User: A phenylalanine on one of the target's strands meets both a helix and a strand of my 89-residue minibinder. The target is a FimD/PapC C-terminal domain-containing protein from Acinetobacter baumannii.

Target: MPTKNAVVKVKFDVVNGQNILASLKTADQQPLTLGAVIYNADKKNIGLVGLDGSAYITGAKPQETLVAKWGDDASEQCHFTLPALQPVNNGYAEAELNCVQ

Starting binder: GIKFSLDTKRRILTITGDNYTIRLPLEPDGKSSLKEQAFEKIARFAGNNLPPKDYFFPLNFDDGSIVDFRVSVKRNKDGTVEAVVRELN

Predicted complex (target, then binder):
Amino acid sequence: MPTKNAVVKVKFDVVNGQNILASLKTADQQPLTLGAVIYNADKKNIGLVGLDGSAYITGAKPQETLVAKWGDDASEQCHFTLPALQPVNNGYAEAELNCVQ
Amino acid sequence: GIKFSLDTKRRILTITGDNYTIRLPLEPDGKSSLKEQAFEKIARFAGNNLPPKDYFFPLNFDDGSIVDFRVSVKRNKDGTVEAVVRELN
């Protein structure tokens, strides 16, 4: 009895801008500092880190480098990128992200 | 690298890259299997994030089994993206 392998084909417009509920961590797996501000490439504030490294990031462009800052020194920031995500039925996706100093 | 994992009990597709882990719930639709739903999400992810070419990946199931698949990404002249996932087993 033959079993057919699945084939799935999709056609769509590329995502441009997305909302993500993020859990941001440093390389040592510690949650990012409460109150860190997330900036996009245009240096606009697009999110704020809350408890346990959580942040709701709005309007992020795919593959854009984002910067989280918690002070004025070069050592008081880190960066990360987001893949492009299609919206889900619940309106956002959850992601764990490593923020690199 | 990118890793695709499917938890069939929780109905969650996990996509893990170098600096991210993404969890996508798979909602029953009465028409497609859980595997087909995962492949749809994978196709959309690949089309949005990968250059136009063919890629080969395993889909890792929670019972330890693996389904190999090929995803082909194409960019059309009208600016849309097509992605095709084909199960290889």

Model: That is target F12. Binder strand 6 pairs with its strand, binder strand 3 pairs with target E94 and E96, and helix 1 covers nearby side chains. All structures and effects here are computed predictions, with no binding measurements behind them.

User: Each variant swaps binder residues in the incumbent, the best design so far. What about E40→D and N49→Q?

Model: E40 rests on target V8, while N49 touches target P83 and hydrogen-bonds to Q63 and A84. The pair is expected to reduce affinity sharply. No reliable complex emerges; side-chain length may matter at either position.

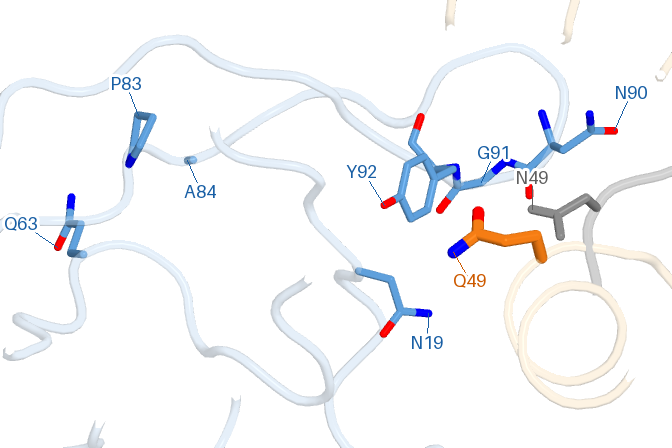
N49→Q near target Q63, P83 and A84, with the old side chain gray, the new orange and target residues blue. In every panel, a dashed line is a polar contact in that particular model; some don't hold up in repeat predictions, and the text doesn't count them.

User: And P25→R with V84→A?

Model: P25 has no steady partner, and V84 touches target K9. Predicted affinity is essentially unchanged, so the incumbent stays. R25 finds no partner either and binder A84 only grazes the target, suggesting that valine contributes little.

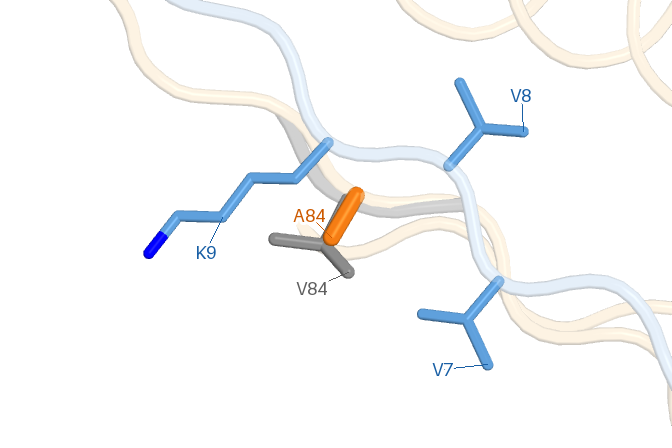
V84→A beside target V7, V8 and K9.

User: What of E82→K and V85→P?

Model: E82 lies against target K11, and V85 shares a backbone hydrogen bond with target V8. These swaps are expected to reduce affinity. Placement becomes uncertain, plausibly because proline lacks the amide hydrogen used in strand pairing, or because lysine repels K11.

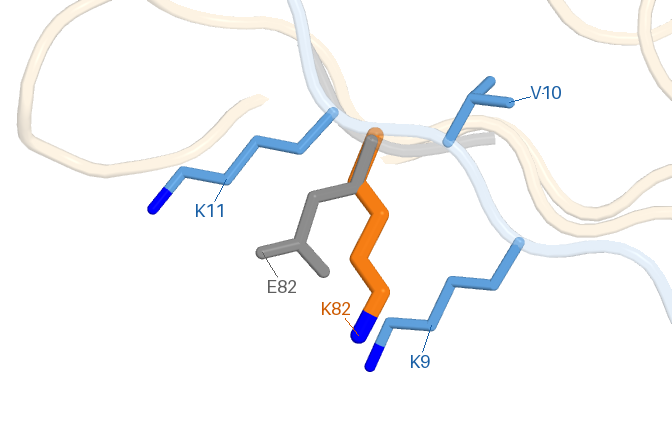
E82→K overlaid on the earlier pose, near target K9 and K11.

User: Y20→T with E87→M?

Model: Y20 sits on target P83; E87 touches and hydrogen-bonds to target N5 and A6. Reduced affinity is expected. The binder has no dependable position, perhaps because threonine cannot cover proline as a ring does.

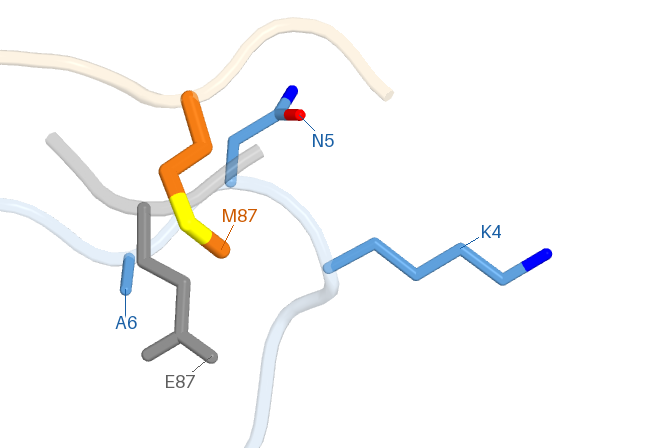
E87→M beside target K4, N5 and A6.

User: How do F39→L and R86→K fare?

Model: F39 covers target A6 and V8, and R86 meets target V7. Affinity is expected to hold level, and neither swap is kept. Both replacements make only glancing contact, which seems tolerable here.

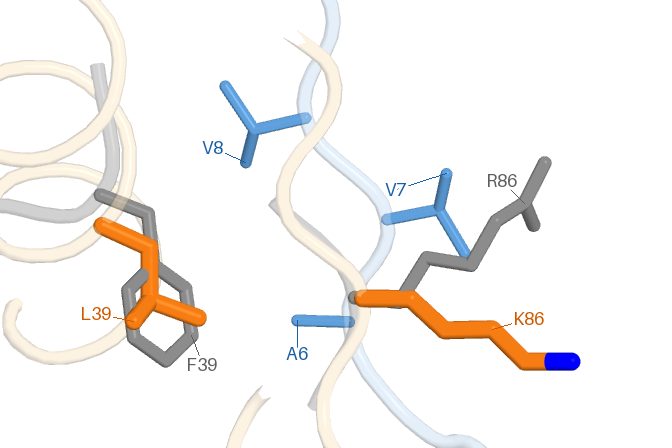
F39→L and R86→K with target A6, V7 and V8.

User: E36→D and A43→I?

Model: E36 brushes target A6 and V8, while A43 sits against target V10. The variant is expected to reduce affinity. Its docking is unresolved; branched isoleucine may crowd a space that suits alanine.

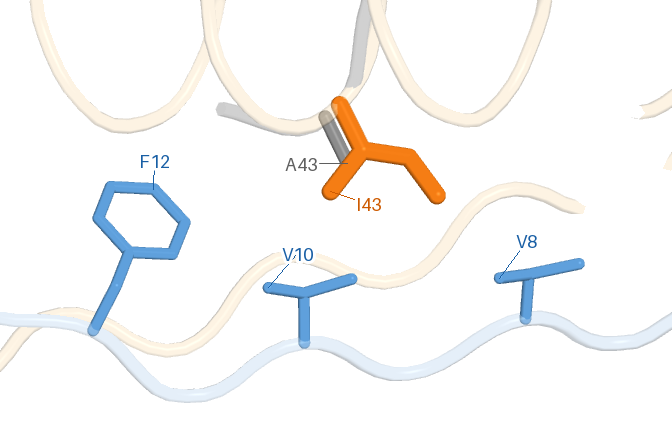
A43→I near target V8, V10 and F12.

User: What about Y20→F, R23→S, E36→M and N49→D?

Model: On the target, Y20 touches P83, R23 bonds to E94 and forms a salt bridge with E96, E36 skims A6 and V8, and N49 bonds to Q63 and A84. A large reduction in affinity is expected. No trustworthy arrangement remains. Removing the bridge or putting a charge at 49 could be responsible.

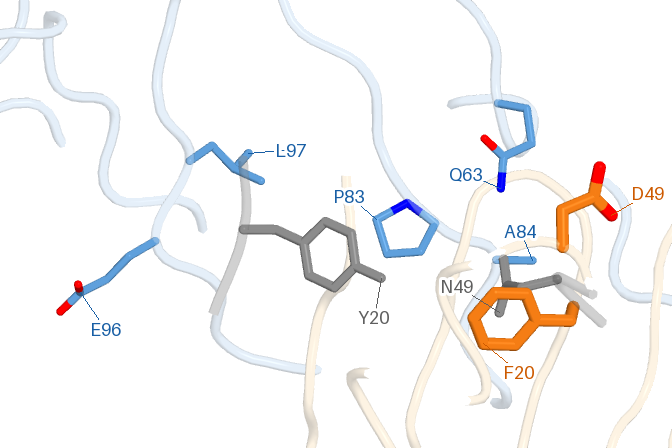
N49→D and Y20→F overlaid on the earlier pose, near target Q63, P83 and A84.

User: And N19→Q with R44→W?

Model: Binder N19 pairs backbones with target N98, and R44 lies on target V10, F12 and Q86. This variant is expected to enhance affinity greatly and becomes the incumbent. Q19 keeps the backbone bond, while W44 spans target F12, V15, A84, L85 and Q86. Its broad ring probably suits this mostly nonpolar patch, though neither swap appears alone.

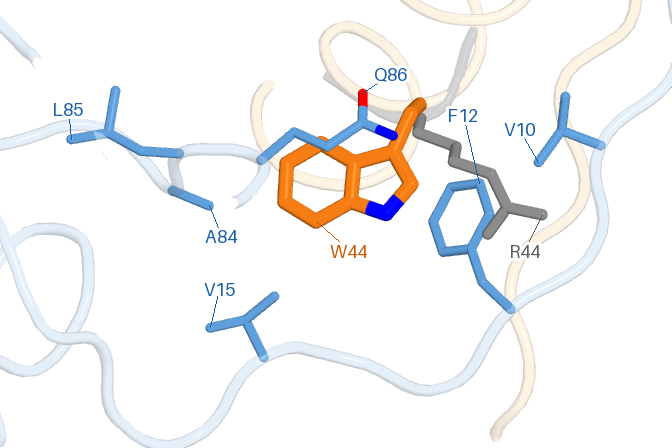
R44→W among target V10, F12, V15, A84, L85 and Q86.

User: T21→H and K41→T?

Model: T21 touches target E96 and bonds to its backbone; K41 grazes target Q86. Together they are expected to reduce affinity steeply. H21 keeps the bond but loses the packing, T41 still grazes Q86, and binder P25 loses a contact with target V88. Threonine's preference for strands may matter at 21.

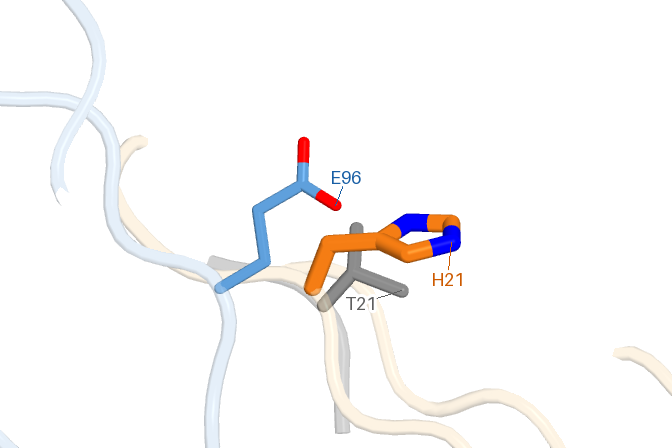
T21→H beside target E96.

User: What happens with N48→W, N49→Y, V81→M and A83→D?

Model: N48 and N49 bond to the target backbone at V15 and A84, and V81 and A83 pair with target F12 and V10. Greatly reduced affinity is expected. The complex is poorly defined, possibly from crowding by larger side chains or a charge near nonpolar V10.

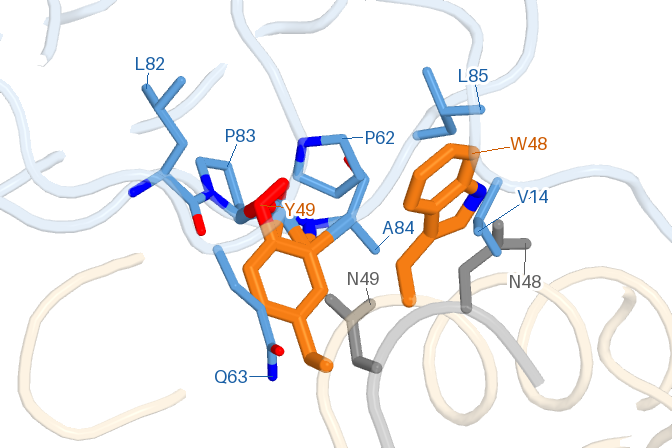
N48→W and N49→Y near target V14, Q63, P83 and A84.

User: R23→Q, E36→R, F39→W and E40→S?

Model: R23 bridges to target E96, and the other three face target V8. This set is expected to reduce affinity severely. With no credible placement the cause is unclear, though glutamine cannot replace arginine's charge.

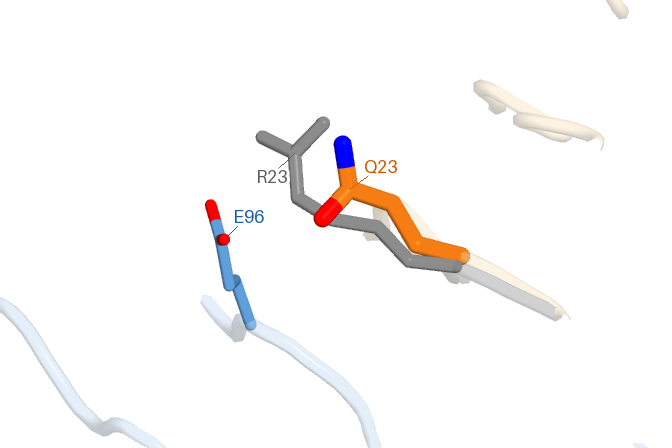
R23→Q overlaid on the earlier pose, beside target E96.

User: How about I22→Q and V84→T?

Model: I22 touches target L85, and V84 target K9. The pair is expected to enhance affinity, and both carry forward. Q22 still touches L85 and adds hydrogen bonds to the target backbone at Q86 and E94, while binder Q19 gains contacts with target F80, T81 and N98. Since T84 only skims the target, glutamine's amide is the likelier contributor.

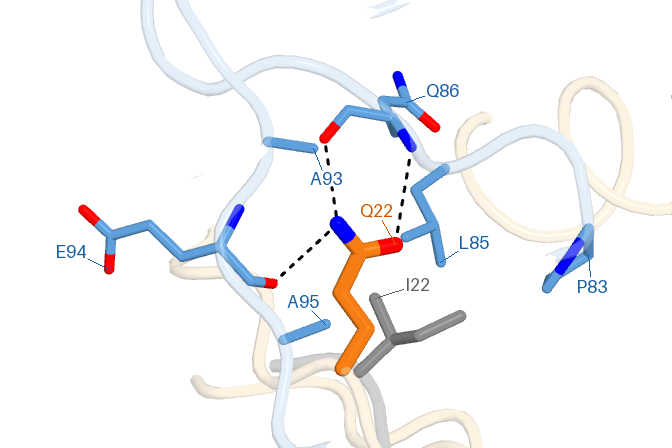
I22→Q near target L85, Q86 and E94.

User: Y20→K, T21→N, E36→W and E87→Q?

Model: The old residues meet target P83, E96, V8, and N5 with A6, respectively. Affinity is expected to be much reduced. The binder finds no convincing position, perhaps because both swaps in strand 3 unsettle its fit.

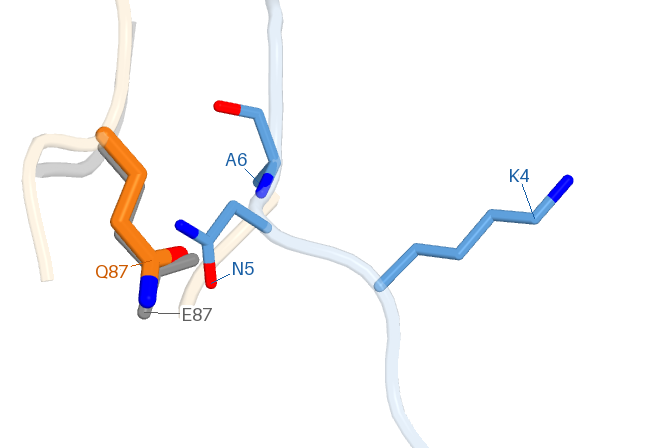
E87→Q overlaid on the earlier pose, near target K4, N5 and A6.

User: What of N76→D with E87→Q?

Model: N76 brushes target K11, and E87 holds target N5 and A6. No real change in affinity is expected, so the incumbent stands. D76 has no steady partner. Q87 adds a bond to N5 and binder G79 pairs with target V14, but binder E82 loses a salt bridge to target K9, possibly offsetting those gains.

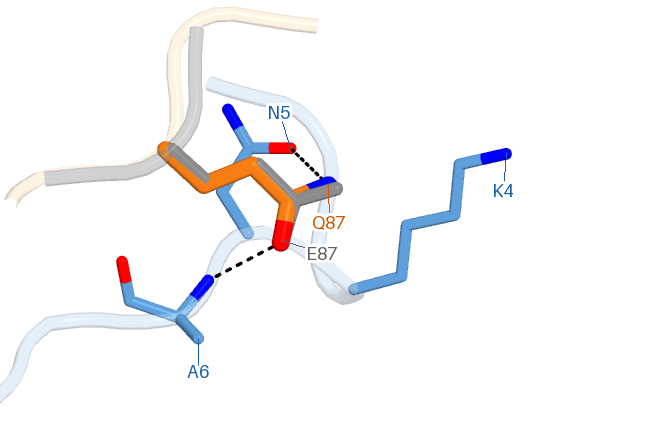
E87→Q beside target K4, N5 and A6.

User: And Y55→R, N76→D, G79→N and E87→Q?

Model: Y55 has no steady partner, G79 grazes target V14, and N76 and E87 sit as before. Enhanced affinity is expected, making this the incumbent. D76 now forms a salt bridge with target K11, N79 pairs backbones with V14, and Q87 bonds to the backbone of target K4. R55 makes no lasting contact. The previous variant implies that Y55→R or G79→N is needed, but it also had the V14 bond, so that alone cannot explain the gain.

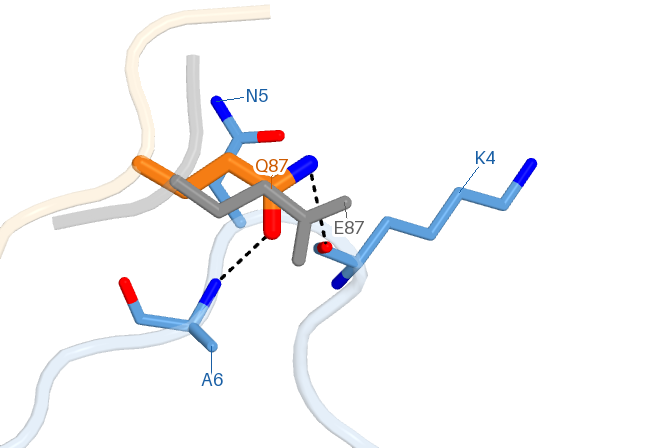
E87→Q with target K4, N5 and A6.

User: F39→Q and N79→E?

Model: F39 covers target A6 and V8, and N79 pairs with target V14. The swaps are expected to reduce affinity greatly. Q39 retains only V8, while E79 loses the bond and brushes target D13. Lost nonpolar cover and repulsion between the acids are both plausible causes.

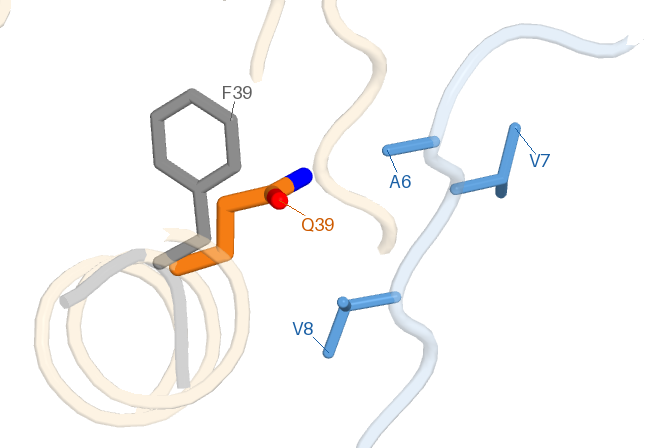
F39→Q near target A6, V7 and V8.

User: What about E36→Q, F39→I, E40→D and N79→Q?

Model: On the target, E36 touches A6, F39 covers A6 and V8, E40 grazes V8 and V10, and N79 pairs with V14. A steep reduction in affinity is expected. Q79 and D40 keep their predecessors' contacts, but Q36 only skims V8 and I39 has no steady partner, suggesting that this end of the helix loosens.

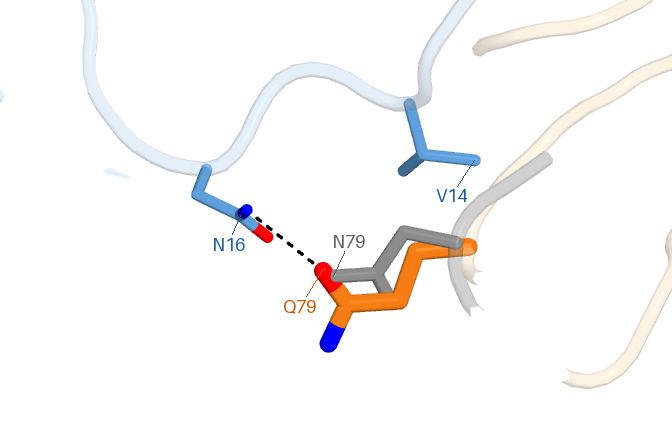
N79→Q beside target V14 and N16.

User: Which design comes out best?

Model: The one carrying N19→Q, I22→Q, R44→W, Y55→R, N76→D, G79→N, V84→T and E87→Q. Together these are expected to enhance affinity greatly over the start, with a confidently modelled interface.

Final binder: GIKFSLDTKRRILTITGDQYTQRLPLEPDGKSSLKEQAFEKIAWFAGNNLPPKDRFFPLNFDDGSIVDFRVSVKRDKDNTVEATVRQLN

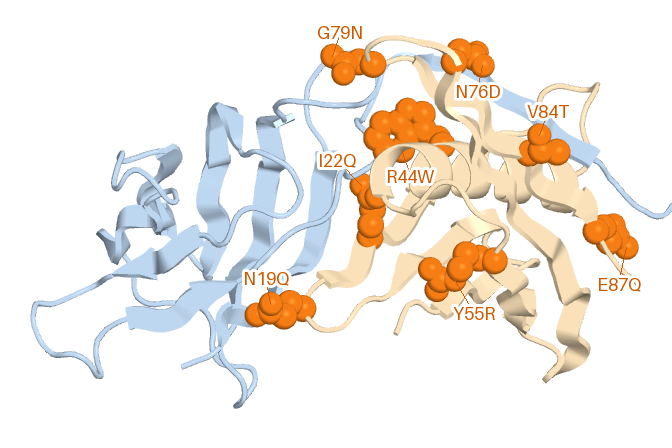
The whole final complex, with the target pale blue, the binder pale orange and side chains that differ from the start as orange spheres.

User: So what does this target want from a binder?

Model: The predictions favor backbone pairing along two edges: binder 79 to 87 against target V14 to A6, and binder 19 and 21 against target N98 and E96. They also favor a broad aromatic at binder 44 over target F12, nonpolar cover at 39 (phenylalanine or leucine), and tyrosine at 20 on target P83. Amides at binder 19, 22, 48 and 49 reach the target backbone, while R23 and D76 complement the charges of target E96 and K11. Binder 84 tolerates alanine or threonine.

Because the swaps come in groups, individual cautions are inferences. The predictions argue against proline in the paired strand, replacing binder T21, R23 or N49, bulk at 43 or 48, and acids at 79 or 83.